The target is an LTXXQ motif family protein from Oxalobacteraceae.

Target sequence: MKKYITALVSTLLISGAYAQTPAVTAGAAASVPVSASAPASPASMAKSDAKRDQANEKHIKELHTKLKITKEQETLWDTVAKTMRDSANEIDKVIDKRESLIPSATAIDDLNAYADIAQAHADSVKKLSMVFGPLYAAMSDTQKKEADEIFTQRGHAGKDQRISAK

Starting binder sequence: DRRRRLFDRMEDLMRRFFRRLLRALGGPGAPLIAYLAVQTLLHRFGFYSQFYIVDDDDDEEEMMELMEDRAERIVARVAR

The predicted pose of the binder on its target:
Amino acid sequence: MKKYITALVSTLLISGAYAQTPAVTAGAAASVPVSASAPASPASMAKSDAKRDQANEKHIKELHTKLKITKEQETLWDTVAKTMRDSANEIDKVIDKRESLIPSATAIDDLNAYADIAQAHADSVKKLSMVFGPLYAAMSDTQKKEADEIFTQRGHAGKDQRISAK
Amino acid sequence: DRRRRLFDRMEDLMRRFFRRLLRALGGPGAPLIAYLAVQTLLHRFGFYSQFYIVDDDDDEEEMMELMEDRAERIVARVAR
């Protein structure tokens, strides 16, 4: 059991395969011996949501700055920023829904709630790709290069810094 | 590299999270429920890792705090 658990977690974390959702086998249907439990307090949830919203706005501003968004691009940028905010909120909304079901949900209810989370994640990436497309098309060659480094490599600073350190 | 360190810290968090859920749930269904909970958090992490810049130690700590806060909520719900 322990080595199977470790292998599962390691496999899921090592690759950049964020869409790597394991197929649930019918033969492994869960049975949950659940007593009553309480949801997270409203105050604790509000604090977590505020922290998320603050982090989201910080990162949206950082991305705007790094991409050097011009005055002519601001309307297209606003659509991307709105989609980032809405996506973060939607993903957490469906996670909250699953959390509310765990104490008393059937195995099928739990699997369906998880499927909704995987769908929300995939939908969010697709929506961001769609709204980012027009902004990217309006970008200069220098902006496109920066966007490509940010969104495909996730470690662009190392590439540019290595060149500079020469 | 910062990305590798972030992923290593996230792996450690997910291992601790999974083990805590197994202990709290008990029974033959616990591995699947705990596994899906890990997958839930990995979807959340995947979204943030794809689209948010993690350039310095403050960004890294913020990401870890966002993920730890959610993990603690889920454990607290299950443990009650």
């Amino acid at each position: 059991m322990k080595k199977y658990i470790t292998a599962l977690v390691s496999t899921l974390l090592i690759s950049g395969a964020y869409a790597q959702t394991p197929a649930v086998t019918a033969g492994a249907a869960a049975s949950v011996p659940v007593s009553a439990s309480a949801p997270a307090s409203p105050a604790s949830m509000a604090k977590s949501d505020a922290k998320r919203d603050q982090a989201n706005e910080k990162h949206i501003k950082e991305l705007h700055t790094k991409l050097k968004i011009t005055k002519e691009q601001e309307t297209l940028w606003d659509t991307v920023a709105k989609t980032m905010r809405d996506s973060a909120n939607e993903i957490d909304k469906v996670i909250d829904k699953r959390e509310s079901l765990i104490p008393s949900a059937t195995a099928i209810d739990d699997l369906n709630a998880y499927a909704d989370i995987a769908q929300a994640h995939a939908d969010s990436v697709k929506k961001l790709s769609m709204v980012f497309g027009p902004l990217y098309a309006a970008m200069s060659d220098t902006q496109k290069k920066e966007a490509d480094e940010i969104f495909t490599q996730r470690g662009h600073a190392g590439k540019d810094q290595r060149i500079s350190a020469k | 590299d910062r990305r590798r360190r972030l992923f290593d810290r996230m792996e450690d968090l997910m291992r601790r999270f999974f083990r805590r859920l197994l202990r709290a749930l008990g029974g033959p269904g616990a591995p699947l429920i705990a596994y899906l909970a890990v997958q839930t958090l990995l979807h959340r992490f995947g979204f943030y890792s794809q689209f948010y810049i993690v350039d310095d130690d403050d960004d890294e700590e913020e990401m870890m705090e966002l993920m730890e806060d959610r993990a603690e909520r889920i454990v607290a719900r299950v443990a009650r």

All structures and binding effects described here are computed predictions, and none comes from an experiment.

What happens when the binder receives G26Y/G29Y/Y35M/R77V?

Prediction: Predicted affinity decreases sharply, and the candidate cannot be placed reliably on the target. Only binder R77 has a steady interface role beforehand, touching target P103 and hydrogen-bonding to the backbone of target E99. Valine cannot make that bond, although tyrosines in place of glycines could also strain the binder's fold. The starting design remains the incumbent.

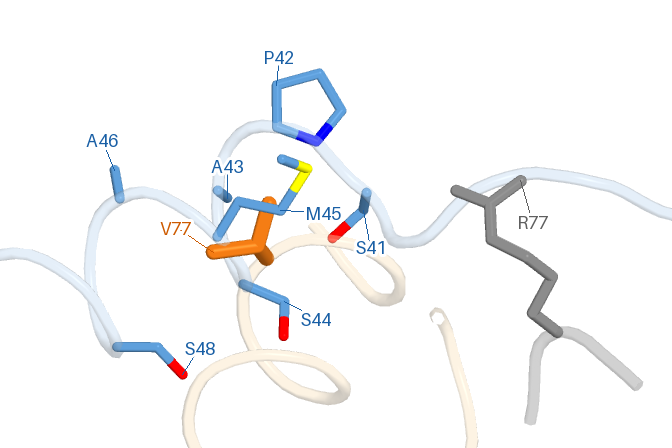
R77V overlaid on the earlier pose near target S44, M45 and S48, with the old side chain gray, the new one orange and the target blue. In every panel, a dashed line is a polar contact in that particular model; a bond that most other predictions lack is treated as absent in the text.

How does M14E/R44G/F51Q/R70L compare with the incumbent?

Prediction: Predicted affinity is far lower, with no dependable binding arrangement. In the incumbent, binder R44 and R70 form salt bridges to the target's acidic patch of D92, D96 and E99, while binder F51 rests against target L128 and F151. Removing both charges and an aromatic ring plausibly undermines the interface.

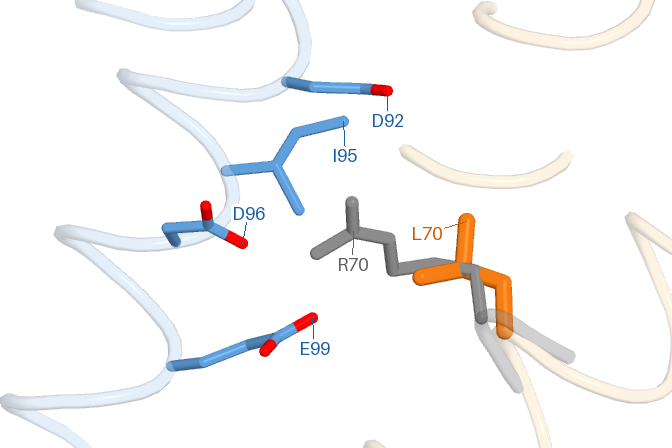
R70L overlaid on the earlier pose, with target D92, I95, D96 and E99.

What does R3H/F18L/Y52F/D59Q do?

Prediction: Predicted affinity decreases. Binder position 3 loses its hydrogen bond to the backbone of target Q153. Without its hydroxyl, binder residue 52 no longer bonds to target N56 and lies against target A55 instead. Binder Q59 gives up a salt bridge to target K58, and the binder repositions. Any of these losses could contribute.

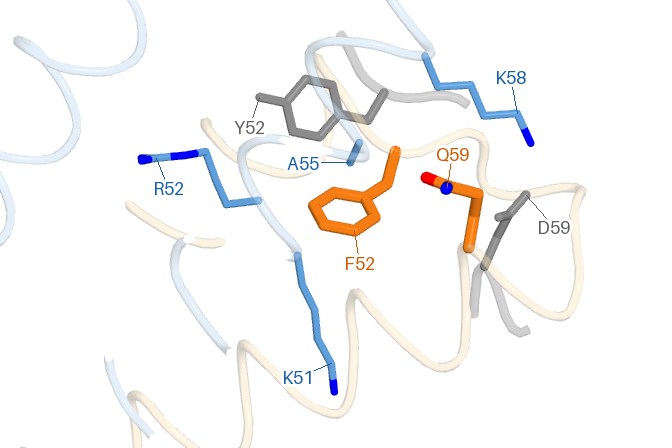
Y52F/D59Q near target A55 and K58, with the old binder overlaid on the new pose.

How does the binder fare with E11R/F47L?

Prediction: The candidate's predicted affinity is lower. Binder F47 spans target S87, A88, I91, H121 and S124, whereas leucine reaches only I91 and H121, suggesting that it underfills the site. Binder position 11 also loses target L13, and the binder settles differently.

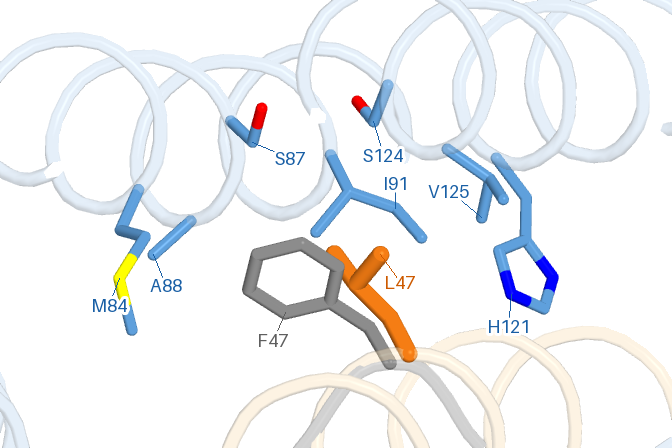
F47L among target S87, A88, I91, H121 and S124.

What is the effect of H43L/Q50M?

Prediction: Predicted affinity increases, and this candidate becomes the incumbent. Binder L43 keeps the histidine's contacts with target Y114, A118 and H121 while giving up its hydrogen bonds. Binder M50 reaches target V125, where glutamine only grazed target F151. Binder Y48 also gains a hydrogen bond to target D92. Nonpolar side chains appear to suit this largely hydrophobic surface, though neither replacement is tested alone.

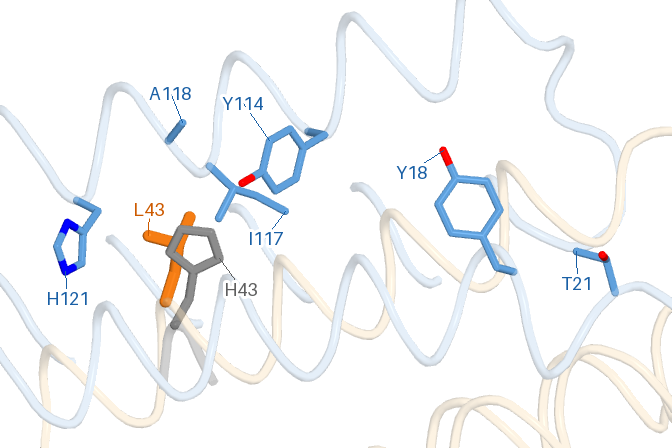
H43L beside target Y114, I117, A118 and H121.

With L43 and M50 in place, what comes of L36F/R44L/F47R/Y52G?

Prediction: There is a large decrease in predicted affinity. Binder L44 cannot form the salt bridge to target D92, and binder G52 loses the hydrogen bonds to target N56. Binder R47 brings a charge to a mostly nonpolar site and retains only target A88 and I91. Binder F36 still meets target L111 and Y114, but no longer D110.

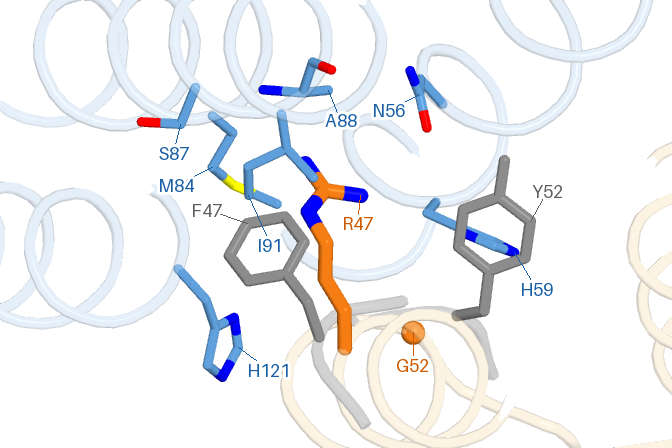
F47R/Y52G with target N56, H59, A88, I91 and H121.

Where does F7R/F18Y/F47N/Y52F leave the design?

Prediction: Predicted affinity is lower than the incumbent's. Binder N47 hydrogen-bonds to target H121 but covers much less of the site than phenylalanine. Binder F52 stays against target A55, N56 and H59 without tyrosine's hydrogen bonds, and binder position 7 loses target I5. Ring coverage at 47 and the hydroxyl at 52 both seem useful.

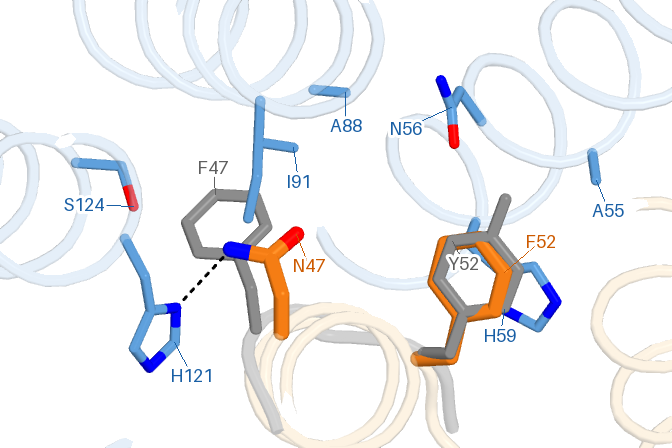
F47N/Y52F with target A55, N56, H59, I91 and H121.

What follows from R3L/R4N/F18Q/T40Q?

Prediction: Predicted affinity decreases steeply, and the binder's placement becomes uncertain. In the incumbent, binder T40 sits against target I95 and I117, where a longer polar side chain may fit poorly. Leucine also cannot reproduce the hydrogen bond from binder R3 to target Q153. Binder positions 4 and 18 have little or no target contact to lose.

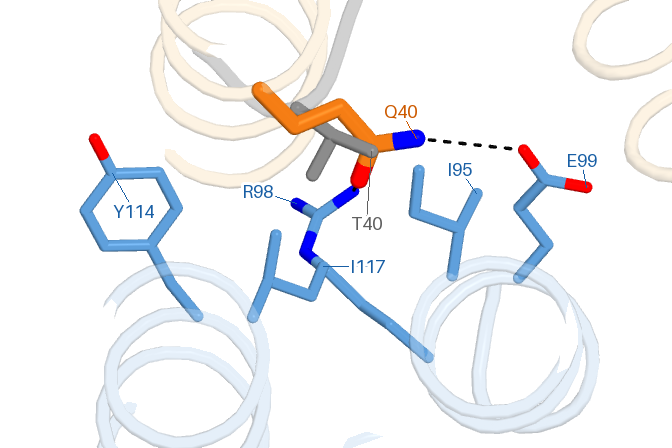
T40Q near target I95, Y114 and I117.

How does R3N/L32T affect binding?

Prediction: Predicted affinity is much lower. Binder N3 loses the bond to target Q153, and binder T32 loses leucine's contact with target A107. The binder moves, separating its L36 from target L111. Both new side chains are shorter and may simply fall short of their partners.

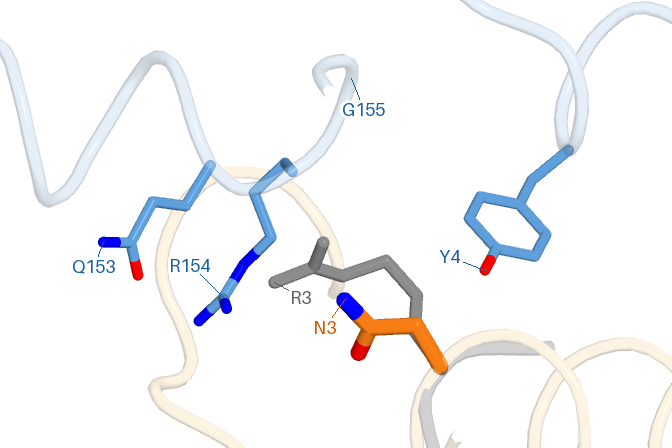
R3N beside target Q153, R154 and G155.

What changes with R19V/L43Q?

Prediction: Predicted affinity decreases greatly. Binder Q43 leaves target A118 and H121 and hydrogen-bonds to target R98. In the rearranged complex, binder L36 loses target L111 and Y114. Since binder R19 only brushes target Q20, the likelier cause is that glutamine fits position 43 less well than leucine. The new hydrogen bonds evidently do not compensate.

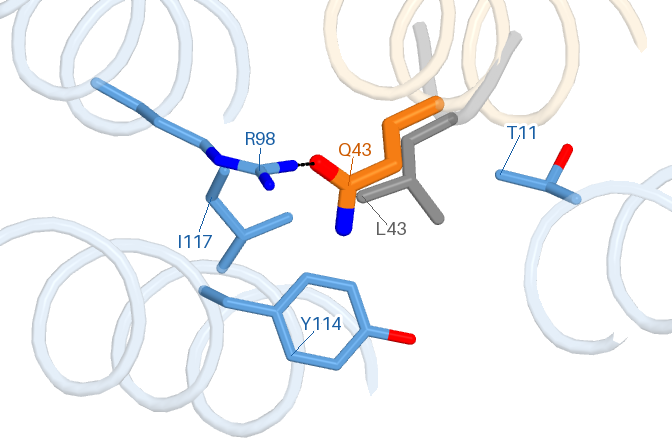
L43Q near target R98, Y114 and I117, with the old binder overlaid on the new pose.

What results from R3F/G26M/E62Q/R80Y?

Prediction: The candidate has far lower predicted affinity. Binder Q62 keeps its contact with target A55 but loses glutamate's salt bridge to target K58 and hydrogen bond to target H59. Binder F3 trades the bond to target Q153 for contact with target A157. The other replacements make no lasting target contact, so the lost polar pairings are a plausible explanation.

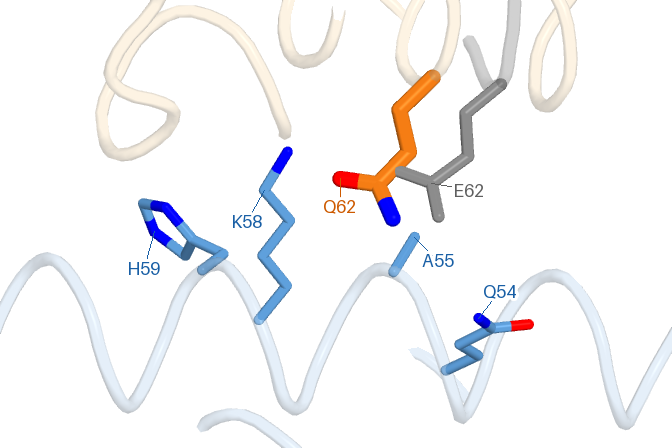
E62Q with target A55, K58 and H59.

How does the design respond to R19N/R80Y?

Prediction: Predicted affinity is essentially unchanged, and the incumbent stays. Binder position 19 loses a marginal contact with target Q20, while binder position 80 swaps a faint touch on target P103 for one on target S37. Neither arginine appears to contribute much.

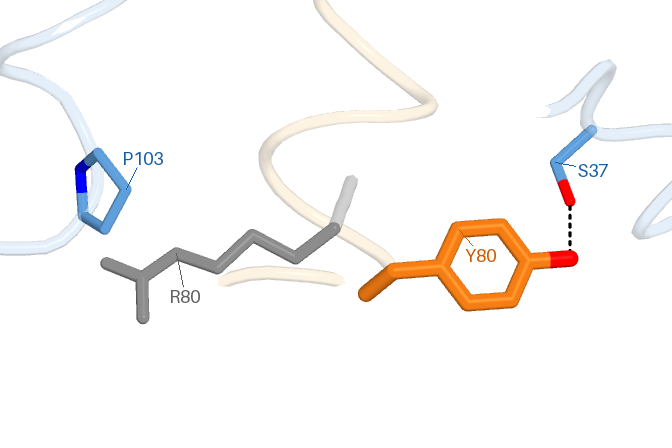
R80Y with target S37 and P103.

What happens with R3K/I53L/D59G/V75T?

Prediction: A large decrease in predicted affinity comes with no reliable placement. The incumbent's I53 lies against target E62, L63 and K66, its D59 pairs with target K58, and its R3 bonds to target Q153. Leucine changes the shape of a loop contact, and glycine may loosen the binder's third helix, but the cause cannot be singled out.

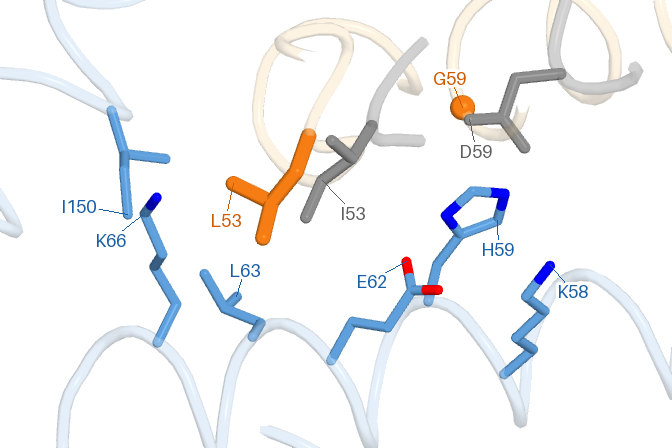
I53L/D59G near target K58, H59, E62, L63 and K66.

What does I33T/M50I/D59Q/R80Q bring?

Prediction: Predicted affinity is higher, making this the new incumbent. Binder T33 keeps the backbone hydrogen bond to target R98, touches target I102 and adds a hydrogen bond to target D110, which isoleucine's side chain cannot make. As the binder shifts, its residue 50 moves from target V125 to F151.

Binder Q59 gives up the salt bridge to target K58, but replaces a like-charge encounter with target E62 by a hydrogen bond. Binder Q80 remains peripheral. D59Q also appeared in a candidate with lower predicted affinity, so the gain can only be assigned to the combination.

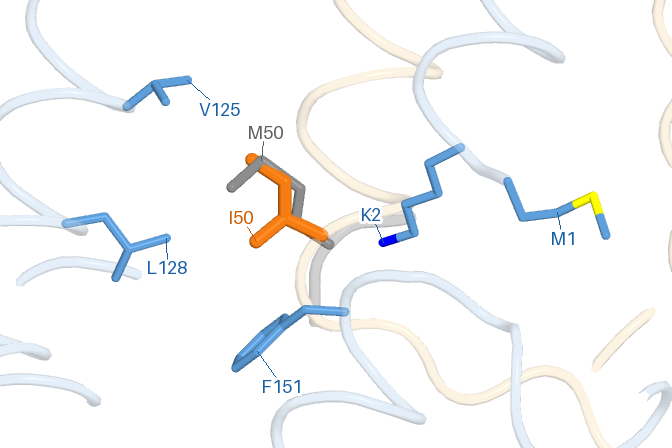
M50I with target V125, L128 and F151.

Building on that incumbent, what is the effect of M14V/Y52E/D55Q/E72H?

Prediction: Predicted affinity is substantially lower, and no trustworthy complex emerges. Glutamate removes the ring that binder Y52 lays against target N56 and H59, and glutamine removes the charge that pairs binder D55 with target K66. Binder positions 14 and 72 lie off the interface, which points to the loop, though effects on folding remain possible.

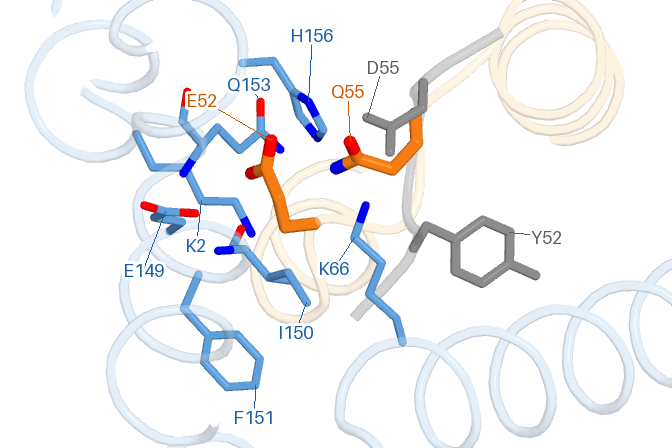
Y52E/D55Q overlaid on the earlier pose, near target K66, F151 and Q153.

How does R3F/D55N compare?

Prediction: Predicted affinity decreases by a wide margin. Binder F3 touches target Q153 and H156 but lacks arginine's hydrogen bonds. Binder N55 loses the salt bridge to target K66 and meets target H156 instead. The binder also shifts, parting its I50 from target F151. The new contacts seem a poor exchange for the polar ones.

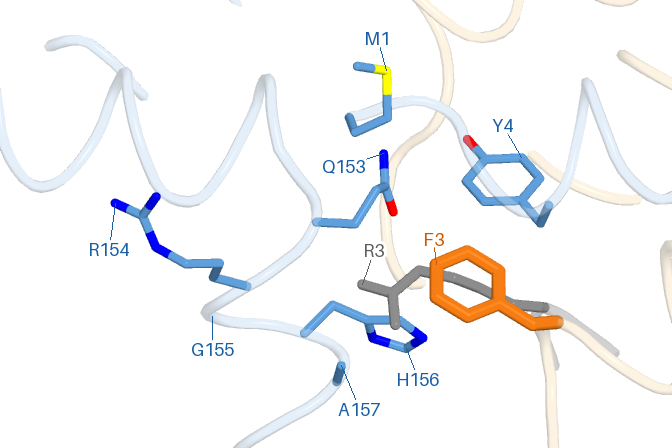
R3F beside target Q153, R154, H156 and A157.

The best design carries I33T/H43L/Q50I/D59Q/R80Q relative to the start, with far higher predicted affinity and a confidently modelled interface.

Final binder sequence: DRRRRLFDRMEDLMRRFFRRLLRALGGPGAPLTAYLAVQTLLLRFGFYSIFYIVDDDDQEEEMMELMEDRAERIVARVAQ

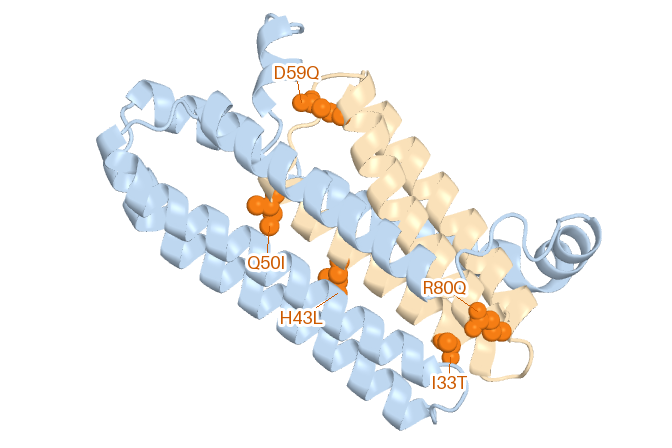
The final complex, with the target pale blue, the binder pale orange and the changed side chains as orange spheres.

For this target, the predictions favor a largely nonpolar face on the binder's second helix. That means leucine at 36 and 43 against target Y114, compact threonine at 40 against target I95 and I117, phenylalanine at 47 over target A88 and I91, and hydrophobic residues at 50 and 51.

Around that face, they favor matched polar partners: binder R44, R70 and R73 for the acidic patch of target D92, D96 and E99, and binder D55, E62 and E65 for target K66, K58 and K51 respectively. Hydrogen bonds run from binder R3 to target Q153, from binder T33 to target D110, from binder Y52 to target N56 and from binder Q59 to target E62. Binder positions 19 and 80 look tolerant.

The predictions argue against shrinking or charging binder F47, putting glutamine at 43, replacing R3 or Y52, and neutralizing the salt bridges at 44, 55, 62 and 70. Every candidate combines replacements, so these preferences are inferences from shared patterns.